# Mutating a minibinder against GP2

The target is pancreatic secretory granule membrane major glycoprotein GP2, from Clupeocephala.

Target sequence: MWSPLLYFLLIISTGQDCSSANTCYDPCQSYTSLNDSWRSTNNTDQSNVHCDQNLQWQGWYRMFLEGTSVRMPDYCVPIQRCGTHAPMWIDGTHPSIQDKVVQRGVCGSWTSGCCTFRSNPIHIKACPGNYYVYKFVTSNNCFLAYCAGNSFPCYSI

Starting binder sequence: QDPLEKMDDYALKQLDKLLKNGADDNNAQSLIDLMQMFIQKFRDAGRYDKARRLQRKREEFIAEHERQKRQQ

Modelled complex:
């Protein structure tokens, strides 16, 4: 017989999601595609803002922009990008495959700094095939949305 | 320019846009939530006059938005 805590620890270390009943699965093999082009870090349109307020996130997601697999930024995104006012980005680095499932803080950029808003942490898993899957959390604020993009433009300031 | 002062300027510009172009519930809710968050940041910084001013603007905007919704 095994305790709920031991079960939870073993599942996290295997890189599987066992949040549903008696079913564990690999989120790299079972995710929802998030194809919202407005989430792009290149999107500066403020005429029709979006937010992730009260979204019913279910399971794990893989981000795409125009059919291309992308990832959340793990760098500070300038304000009024990603189709929202305060873009959300990962406070930390993406995991390696050997890291299994990791938890990362989430920042929202605004005028007073890159992490003026701090959202609840999310879970991230690196997948074979050089992509990532995310377990997002609900936000109560309609000025935040998760950004999508492989990287911030490379040239220096 | 002070980042908190940038919030005042931003709020005024967005209010003007909503009044000119018609209110979209998502844009209205976004501004209401953002103003509420910055009211608290002014209070935490001890800038009570600015917090009260922004609070009055937020209340005025909410009342006008609710009035417009009832007239639909």
């Amino acid at each position: 017989m095994w305790s709920p805590l031991l079960y939870f620890l073993l599942i996290i270390s295997t890189g599987q999601d066992c949040s549903s009943a008696n079913t564990c699965y690999d989120p790299c093999q079972s995710y929802t595609s998030l194809n919202d082009s407005w989430r792009s870090t290149n999107n500066t349109d403020q005429s029709n803002v979006h937010c992730d307020q009260n979204l019913q996130w279910q399971g794990w997601y893989r981000m795409f922009l125009e059919g291309t697999s992308v990832r959340m930024p793990d760098y500070c995104v300038p304000i009024q990008r990603c189709g929202t006012h305060a873009p959300m980005w990962i406070d930390g680095t993406h995991p390696s495959i050997q890291d299994k499932v990791v938890q990362r803080g989430v920042c929202g950029s605004w005028t007073s700094g890159c992490c003026t808003f701090r959202s609840n942490p999310i879970h991230i898993k690196a997948c074979p095939g050089n992509y990532y899957v995310y377990k997002f959390v609900t936000s109560n604020n309609c000025f935040l949305a998760y950004c999508a993009g492989n990287s911030f433009p490379c040239y220096s300031i | 320019q002070d980042p908190l002062e940038k919030m005042d300027d931003y709020a005024l510009k967005q209010l003007d846009k909503l009044l000119k172009n018609g209110a979209d519930d998502n844009n209205a809710q976004s501004l209401i939530d953002l103003m509420q968050m910055f009211i608290q940041k002014f209070r935490d910084a001890g800038r009570y006059d600015k917090a009260r001013r922004l609070q009055r603007k937020r209340e005025e905007f909410i009342a006008e938005h609710e009035r417009q919704k009832r007239q639909q």

All structures and effects on binding described here are computed, and none has been measured.

## Mutant 1: P3Y/D33F

P3Y/D33F decreases predicted affinity relative to the starting design. In the start, binder P3 on helix 1 rests against target T111 and S112, with a backbone hydrogen bond to T111. Binder D33 on helix 2 hydrogen-bonds to target Q53 and the C142 backbone, and lies against target F143. The mutant has no reliable pose. Phenylalanine cannot make aspartate's side-chain hydrogen bonds, but either mutation could be responsible. The starting design is kept.

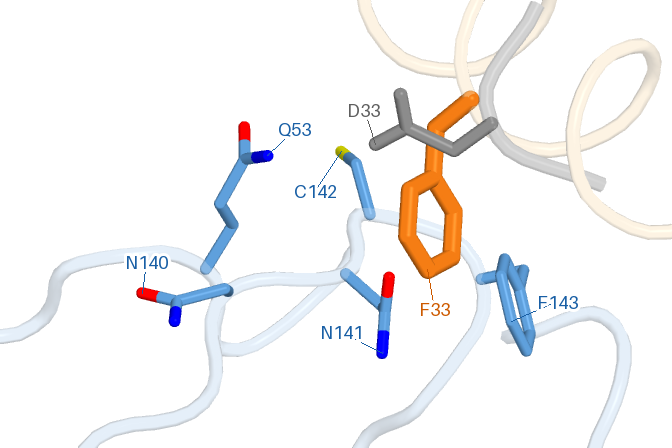
D33F laid onto the earlier design's pose, with the old side chain in gray, the new one in orange and target Q53, N140, N141, C142 and F143 in blue. Dashes in these pictures mark polar contacts in a single prediction; the text goes by what most predictions agree on, which may be fewer bonds.

## Mutant 2: M7E

M7E greatly increases predicted affinity. On binder helix 1, M7 only grazes target W110, whereas E7 sits against target S112 and hydrogen-bonds to it. A carboxylate is a good hydrogen-bond acceptor, which probably suits this polar part of the loop better than methionine does.

Nearby, binder Y10 and A11 gain contact with target T111, and binder Q14 with target I79. Binder P3 and Y10 lose their packing against target S112 and W110, respectively, and binder D33 loses its bond to target Q53. M7E is carried forward.

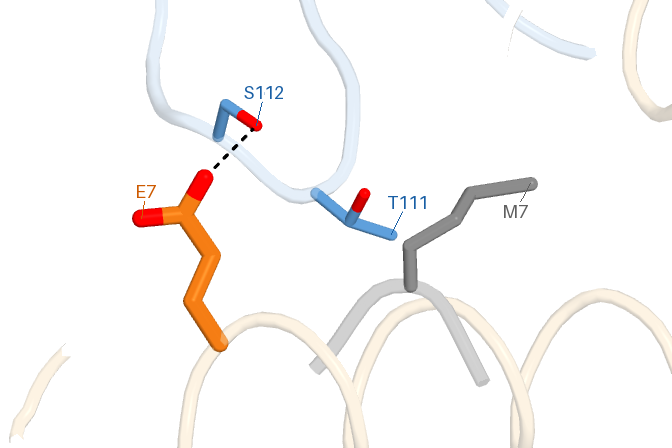
M7E beside target T111 and S112, with the old binder laid onto the new pose.

## Mutant 3: K17F

K17F is predicted to destabilize the complex severely. Binder K17, on helix 1, makes only glancing contact with target Q80, and the mutant cannot be placed with confidence. A flexible, charged side chain may suit this polar edge better than an aromatic ring, but so faint a contact does not explain the size of the effect. K17 stays.

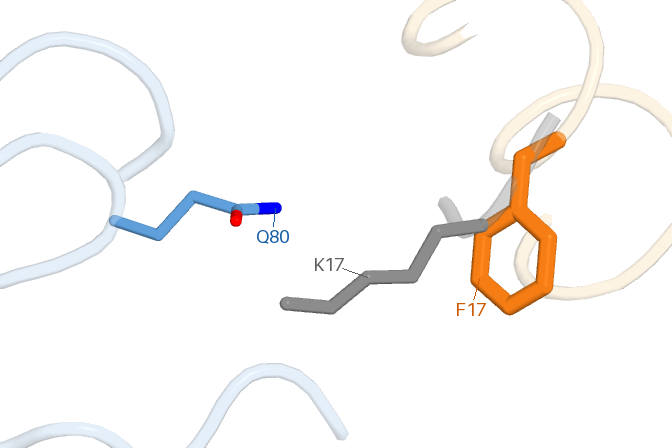
K17F next to target Q80.

## Mutant 4: D24T

With D24T, predicted affinity increases. In the loop between binder helices 1 and 2, D24 just brushes target S47 and N48. T24 both packs against target N48 and hydrogen-bonds to it, although binder N27 gives up its packing on target V49. Threonine offers a hydroxyl and a methyl group, a combination that plausibly lets it bond and pack at once. M7E/D24T becomes the best design so far.

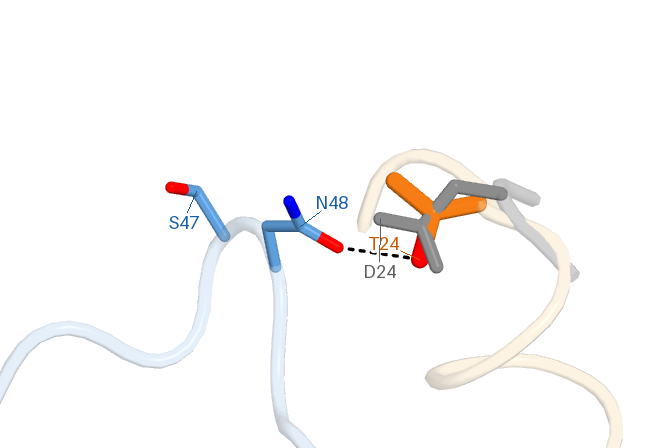
D24T with target S47 and N48.

## Mutant 5: D8E/L34V

Predicted affinity decreases sharply for D8E/L34V. Binder D8, on helix 1, has no lasting contact with the target, while binder L34, on helix 2, lies among the rings of target H85, W110, F117 and F143. No dependable pose emerges for the mutant. Valine shortens the reach into this aromatic patch and glutamate lengthens a side chain outside the interface, but the pair does not reveal which matters. The double mutant is set aside.

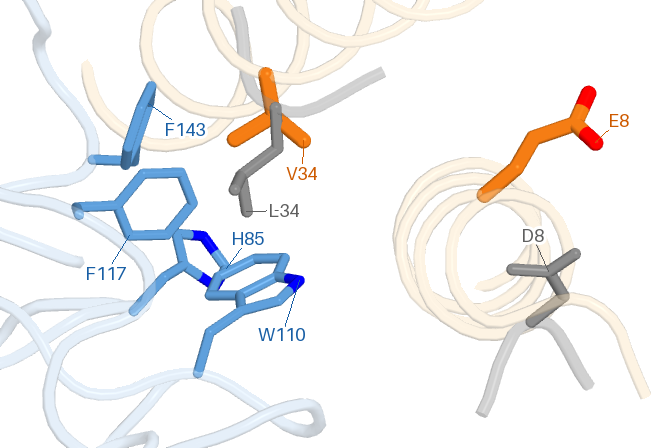
D8E/L34V, with target H85, W110, F117 and F143 drawn.

## Mutant 6: L31N

L31N brings a large decrease in predicted affinity. Binder L31, on helix 2, scarcely reaches target H85, and the mutant's placement is uncertain. That contact alone explains little. Leucine may instead support the binder's own helical packing, which polar asparagine, a poor helix former, would weaken. L31 is retained.

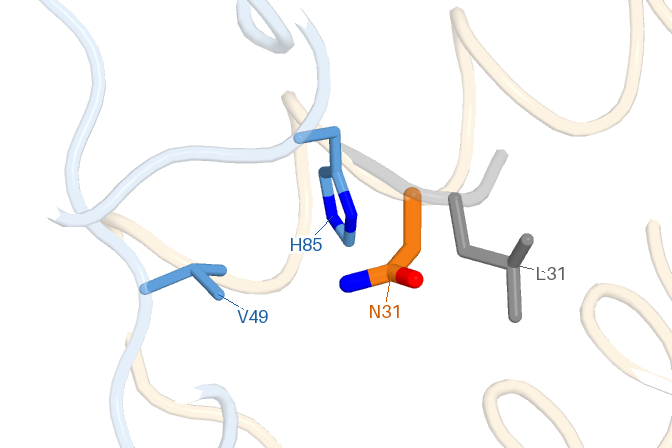
L31N near target V49 and H85.

## Mutant 7: S30N

S30N is predicted to destabilize the complex strongly. In the best design so far, binder S30 on helix 2 hydrogen-bonds to target H85 and sits against target F143. The mutant yields no trustworthy pose. Asparagine can also form hydrogen bonds, so its extra bulk or different geometry is the likelier problem. S30 stays.

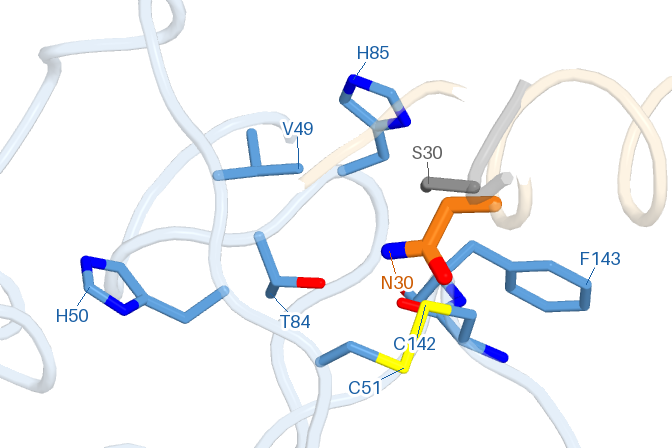
S30N laid onto the earlier design's pose, among target residues including V49, H85, C142 and F143.

## Mutant 8: E7T/S30T

For E7T/S30T, predicted affinity decreases steeply. Binder E7 hydrogen-bonds to target S112 and binder S30 to target H85, and without a reliable mutant pose the fate of these bonds is unknown. Threonine may be too short at position 7, or its added methyl may crowd position 30. The effects cannot be separated, and neither mutation is kept.

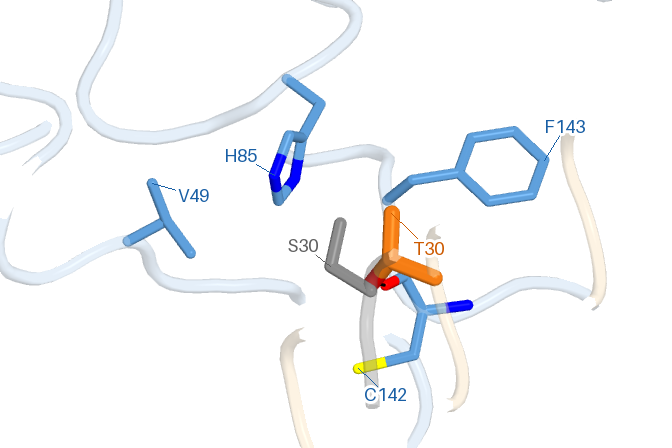
S30T with target V49, H85, C142 and F143.

## Mutant 9: Y10L/S30M

Y10L/S30M greatly decreases predicted affinity. Before the change, binder Y10 on helix 1 rests on target T111, and binder S30 lies by target H85 and F143. Afterward, the binding mode is unresolved. Leucine removes the ring and hydroxyl at position 10, while methionine replaces a small polar group with a long nonpolar one at position 30. Either could be costly, and the best design so far is unchanged.

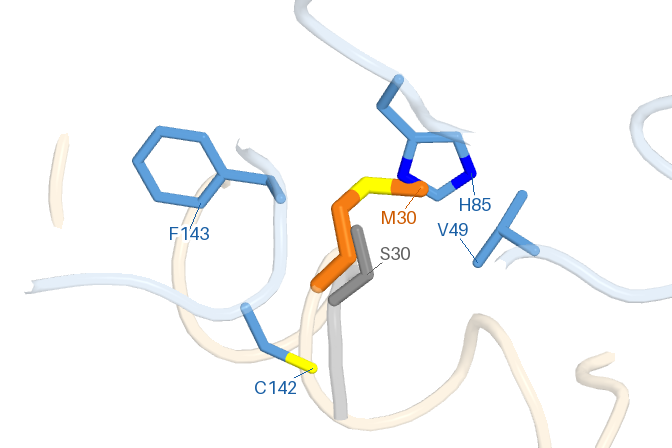
S30M overlaid on the earlier design's pose, beside target V49, H85, C142 and F143.

## Mutant 10: Q14Y/L31N

Q14Y/L31N is predicted to destabilize the complex by a wide margin. Binder Q14, on helix 1, hydrogen-bonds to target Q80 and touches target I79, W110 and T111, while binder L31 only skims target H85. The mutant has no convincing pose. Because L31N alone already causes a large predicted loss, this says little about tyrosine at position 14, except that it provides no rescue. Both mutations are dropped.

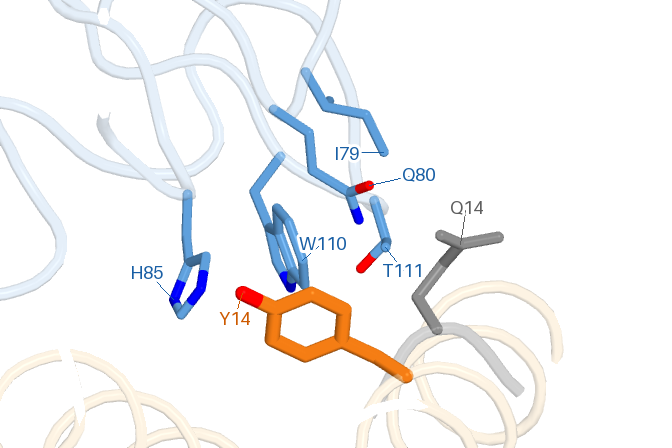
Q14Y laid onto the earlier design's pose, with target I79, Q80, H85, W110 and T111.

## Mutant 11: L34V/F38V

Predicted affinity increases with L34V/F38V. On binder helix 2, V34 keeps leucine's contacts with target H85, W110 and F143 but no longer reaches F117. Binder F38 leans on target W110, whereas V38 has no persistent target contact.

The pose also shifts. Binder E7 now packs against and hydrogen-bonds to target W110, losing its packing on S112, and binder Y10 gains contact with target I79. Binder Q14 loses its bond to target Q80 and its contact with W110. Smaller side chains may let the helices settle differently around target W110. L34V fares poorly alongside D8E, so its partner mutation seems to matter, but neither valine is tested alone. Both are carried forward with M7E/D24T.

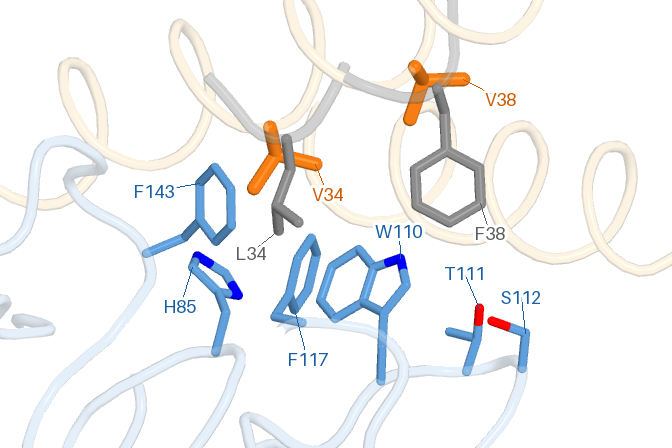
L34V/F38V with target H85, W110, T111, S112, F117 and F143.

## Mutant 12: N26D/N27Q

N26D/N27Q sharply decreases predicted affinity. At the start of binder helix 2, N26 lightly touches target N48 and V49, while D26 packs against target H50 and C51. Binder N27 rests on target N48 and hydrogen-bonds to the backbone of target Q46, S47 and V49, but Q27 keeps only the link to S47.

Binder T24 also loses its bond to target N48, and binder Y10 loses its bond to target Q80 and its packing on T111. Glutamine's extra methylene may put the amide out of register with the loop, though N26D may contribute too. Neither is adopted.

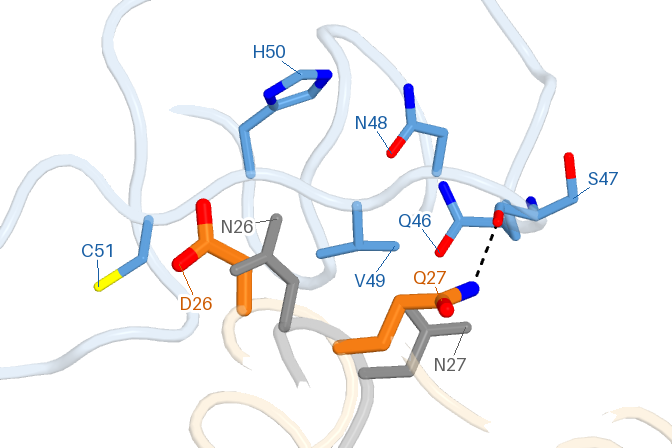
N26D/N27Q along target Q46, S47, N48, V49, H50 and C51.

## Mutant 13: N27Y

N27Y is predicted to destabilize the complex greatly. The compact amide of binder N27 can both donate and accept hydrogen bonds along the backbone of target Q46, S47 and V49. The mutant cannot be positioned reliably, and a bulky ring with a distant hydroxyl is unlikely to reproduce that arrangement. N27 remains.

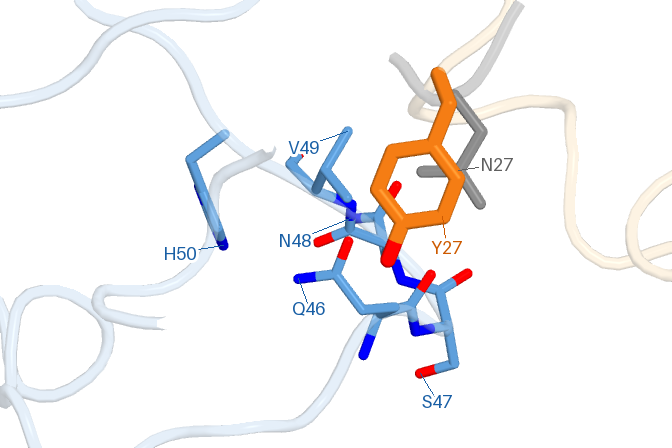
N27Y overlaid on the earlier design's pose, next to target Q46, S47, N48, V49 and H50.

## Mutant 14: S30Q

A large decrease in predicted affinity follows S30Q. In the best design so far, binder S30 now hydrogen-bonds to the backbone of target C142. Glutamine, like asparagine before it, gives no dependable pose. Polarity alone is evidently not enough, and the helix probably lies too close to the target here for a longer side chain. S30 is kept.

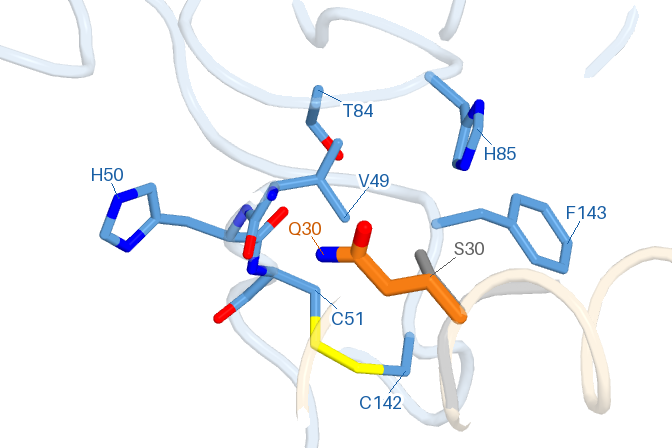
S30Q laid onto the earlier design's pose, among target residues including V49, T84, H85, C142 and F143.

## Mutant 15: Y10T

Y10T decreases predicted affinity steeply. Binder Y10 now nestles among target I79, Q80, H85, W110 and T111, and hydrogen-bonds to Q80 and H85. The mutant's pose is uncertain. Threonine retains a hydroxyl, but it probably lacks both the reach for those bonds and the broad surface for that packing. Y10 stays.

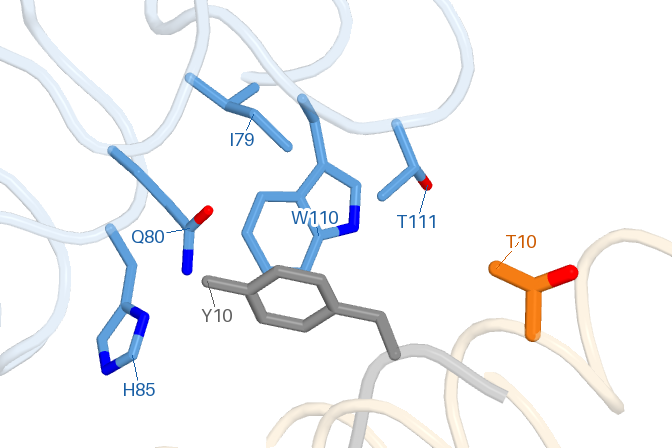
Y10T overlaid on the earlier design's pose, with target I79, Q80, H85, W110 and T111.

## Mutant 16: N26W/S30L

N26W/S30L is predicted to destabilize the complex severely. Binder N26 only grazes target N48 and V49, while binder S30 bonds to the target C142 backbone. No reliable pose shows where the replacements sit. Leucine's bulk and lack of a hydroxyl fit the pattern at position 30, although tryptophan at position 26 may carry its own cost. The pair is discarded.

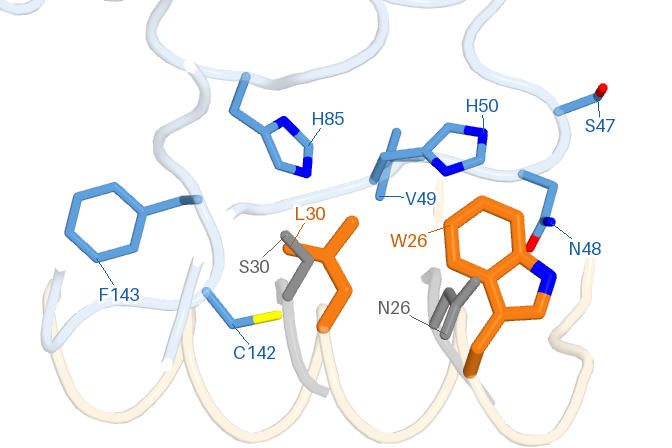
N26W/S30L laid onto the earlier design's pose, near target residues including N48, V49, H85, C142 and F143.

## Mutant 17: N26E/D33A

With N26E/D33A, predicted affinity decreases. Binder E26 engages the target more than N26 does, lying against target H50 and hydrogen-bonding to it and to the C51 backbone. Binder A33 still touches target F143 but lacks aspartate's packing on target C142 and its bond to that backbone. Binder N27 gains contact with target V49, and binder Q29 a bond to target N54.

As in N26D/N27Q, binder Y10 loses its bond to target Q80 and its packing on T111, and binder T24 its bond to target N48. An acid at position 26 may draw the binder toward target H50 at their expense, but no single mutation tests this. The best design so far stands.

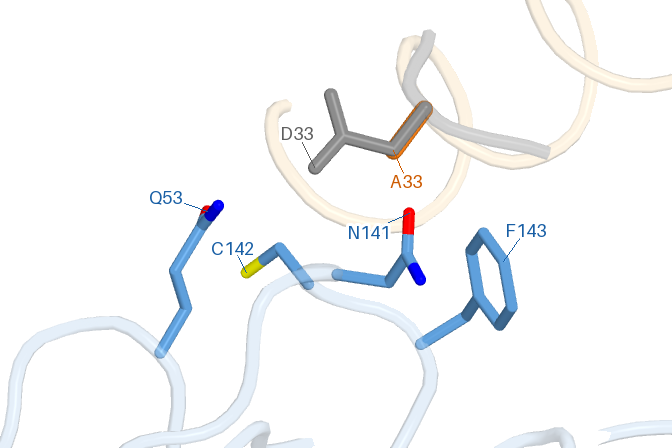
D33A with target Q53, N141, C142 and F143.

## Mutant 18: P3A

P3A causes a large decrease in predicted affinity. Binder P3 makes only marginal contact with target S112, and the mutant cannot be placed confidently. The contacts do not account for the result, though proline's rigidity may help shape the start of helix 1. P3 is retained.

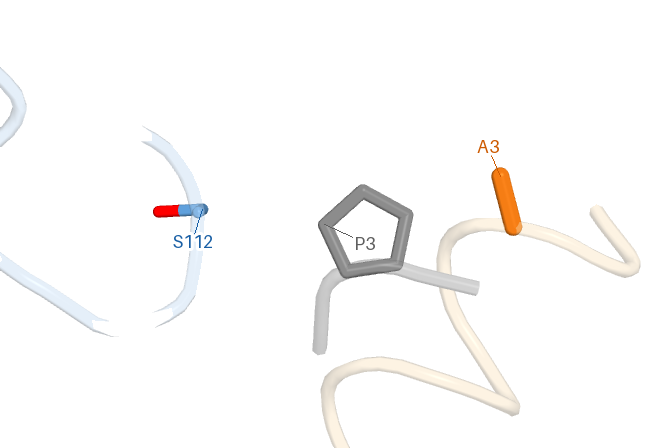
P3A laid onto the earlier design's pose, beside target S112.

## Final design: M7E/D24T/L34V/F38V

The best design overall is mutant 11, which carries M7E/D24T/L34V/F38V. Its predicted affinity is far higher than that of the starting design, and its interface is modelled with confidence.

Final binder sequence: QDPLEKEDDYALKQLDKLLKNGATDNNAQSLIDVMQMVIQKFRDAGRYDKARRLQRKREEFIAEHERQKRQQ

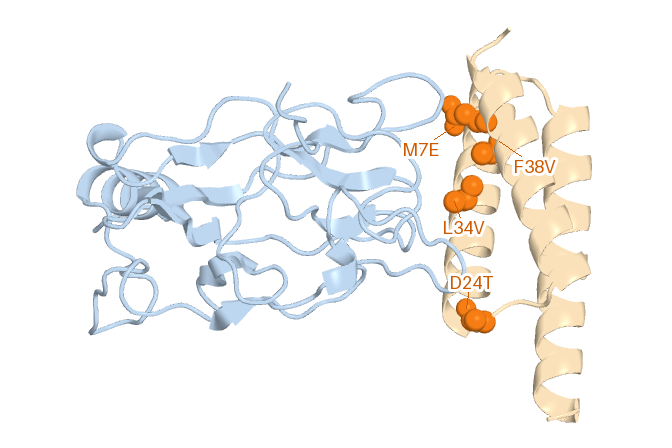
The whole final complex, with the target in pale blue, the binder in pale orange and the side chains changed by M7E/D24T/L34V/F38V as orange spheres.

## What the predictions favor against GP2

The site consists of target loops that present both aromatic rings and exposed backbone. On binder helix 1, the predictions favor glutamate at position 7, hydrogen-bonding to the target W110–S112 loop, and tyrosine at position 10, which combines broad packing with bonds to target Q80 and H85. Against the target Q46–V49 loop they favor compact polar side chains, threonine at binder position 24 and asparagine at 27.

Further along helix 2, binder S30 and D33 bond to the target C142 backbone. Position 30 appears to need a very small side chain, since every larger residue tried, alone or in a pair, comes with a large predicted loss. Nonpolar binder V34 and M37 together cover target H85, W110, F117 and F143, and valines at binder positions 34 and 38 are favored as a pair.

The predictions argue against tyrosine at binder position 27, against shortening Y10 and, less certainly, against an acid at position 26. They also favor keeping binder P3, K17 and L31, where the substitutions tried sharply decrease predicted affinity even though these residues hardly contact the target.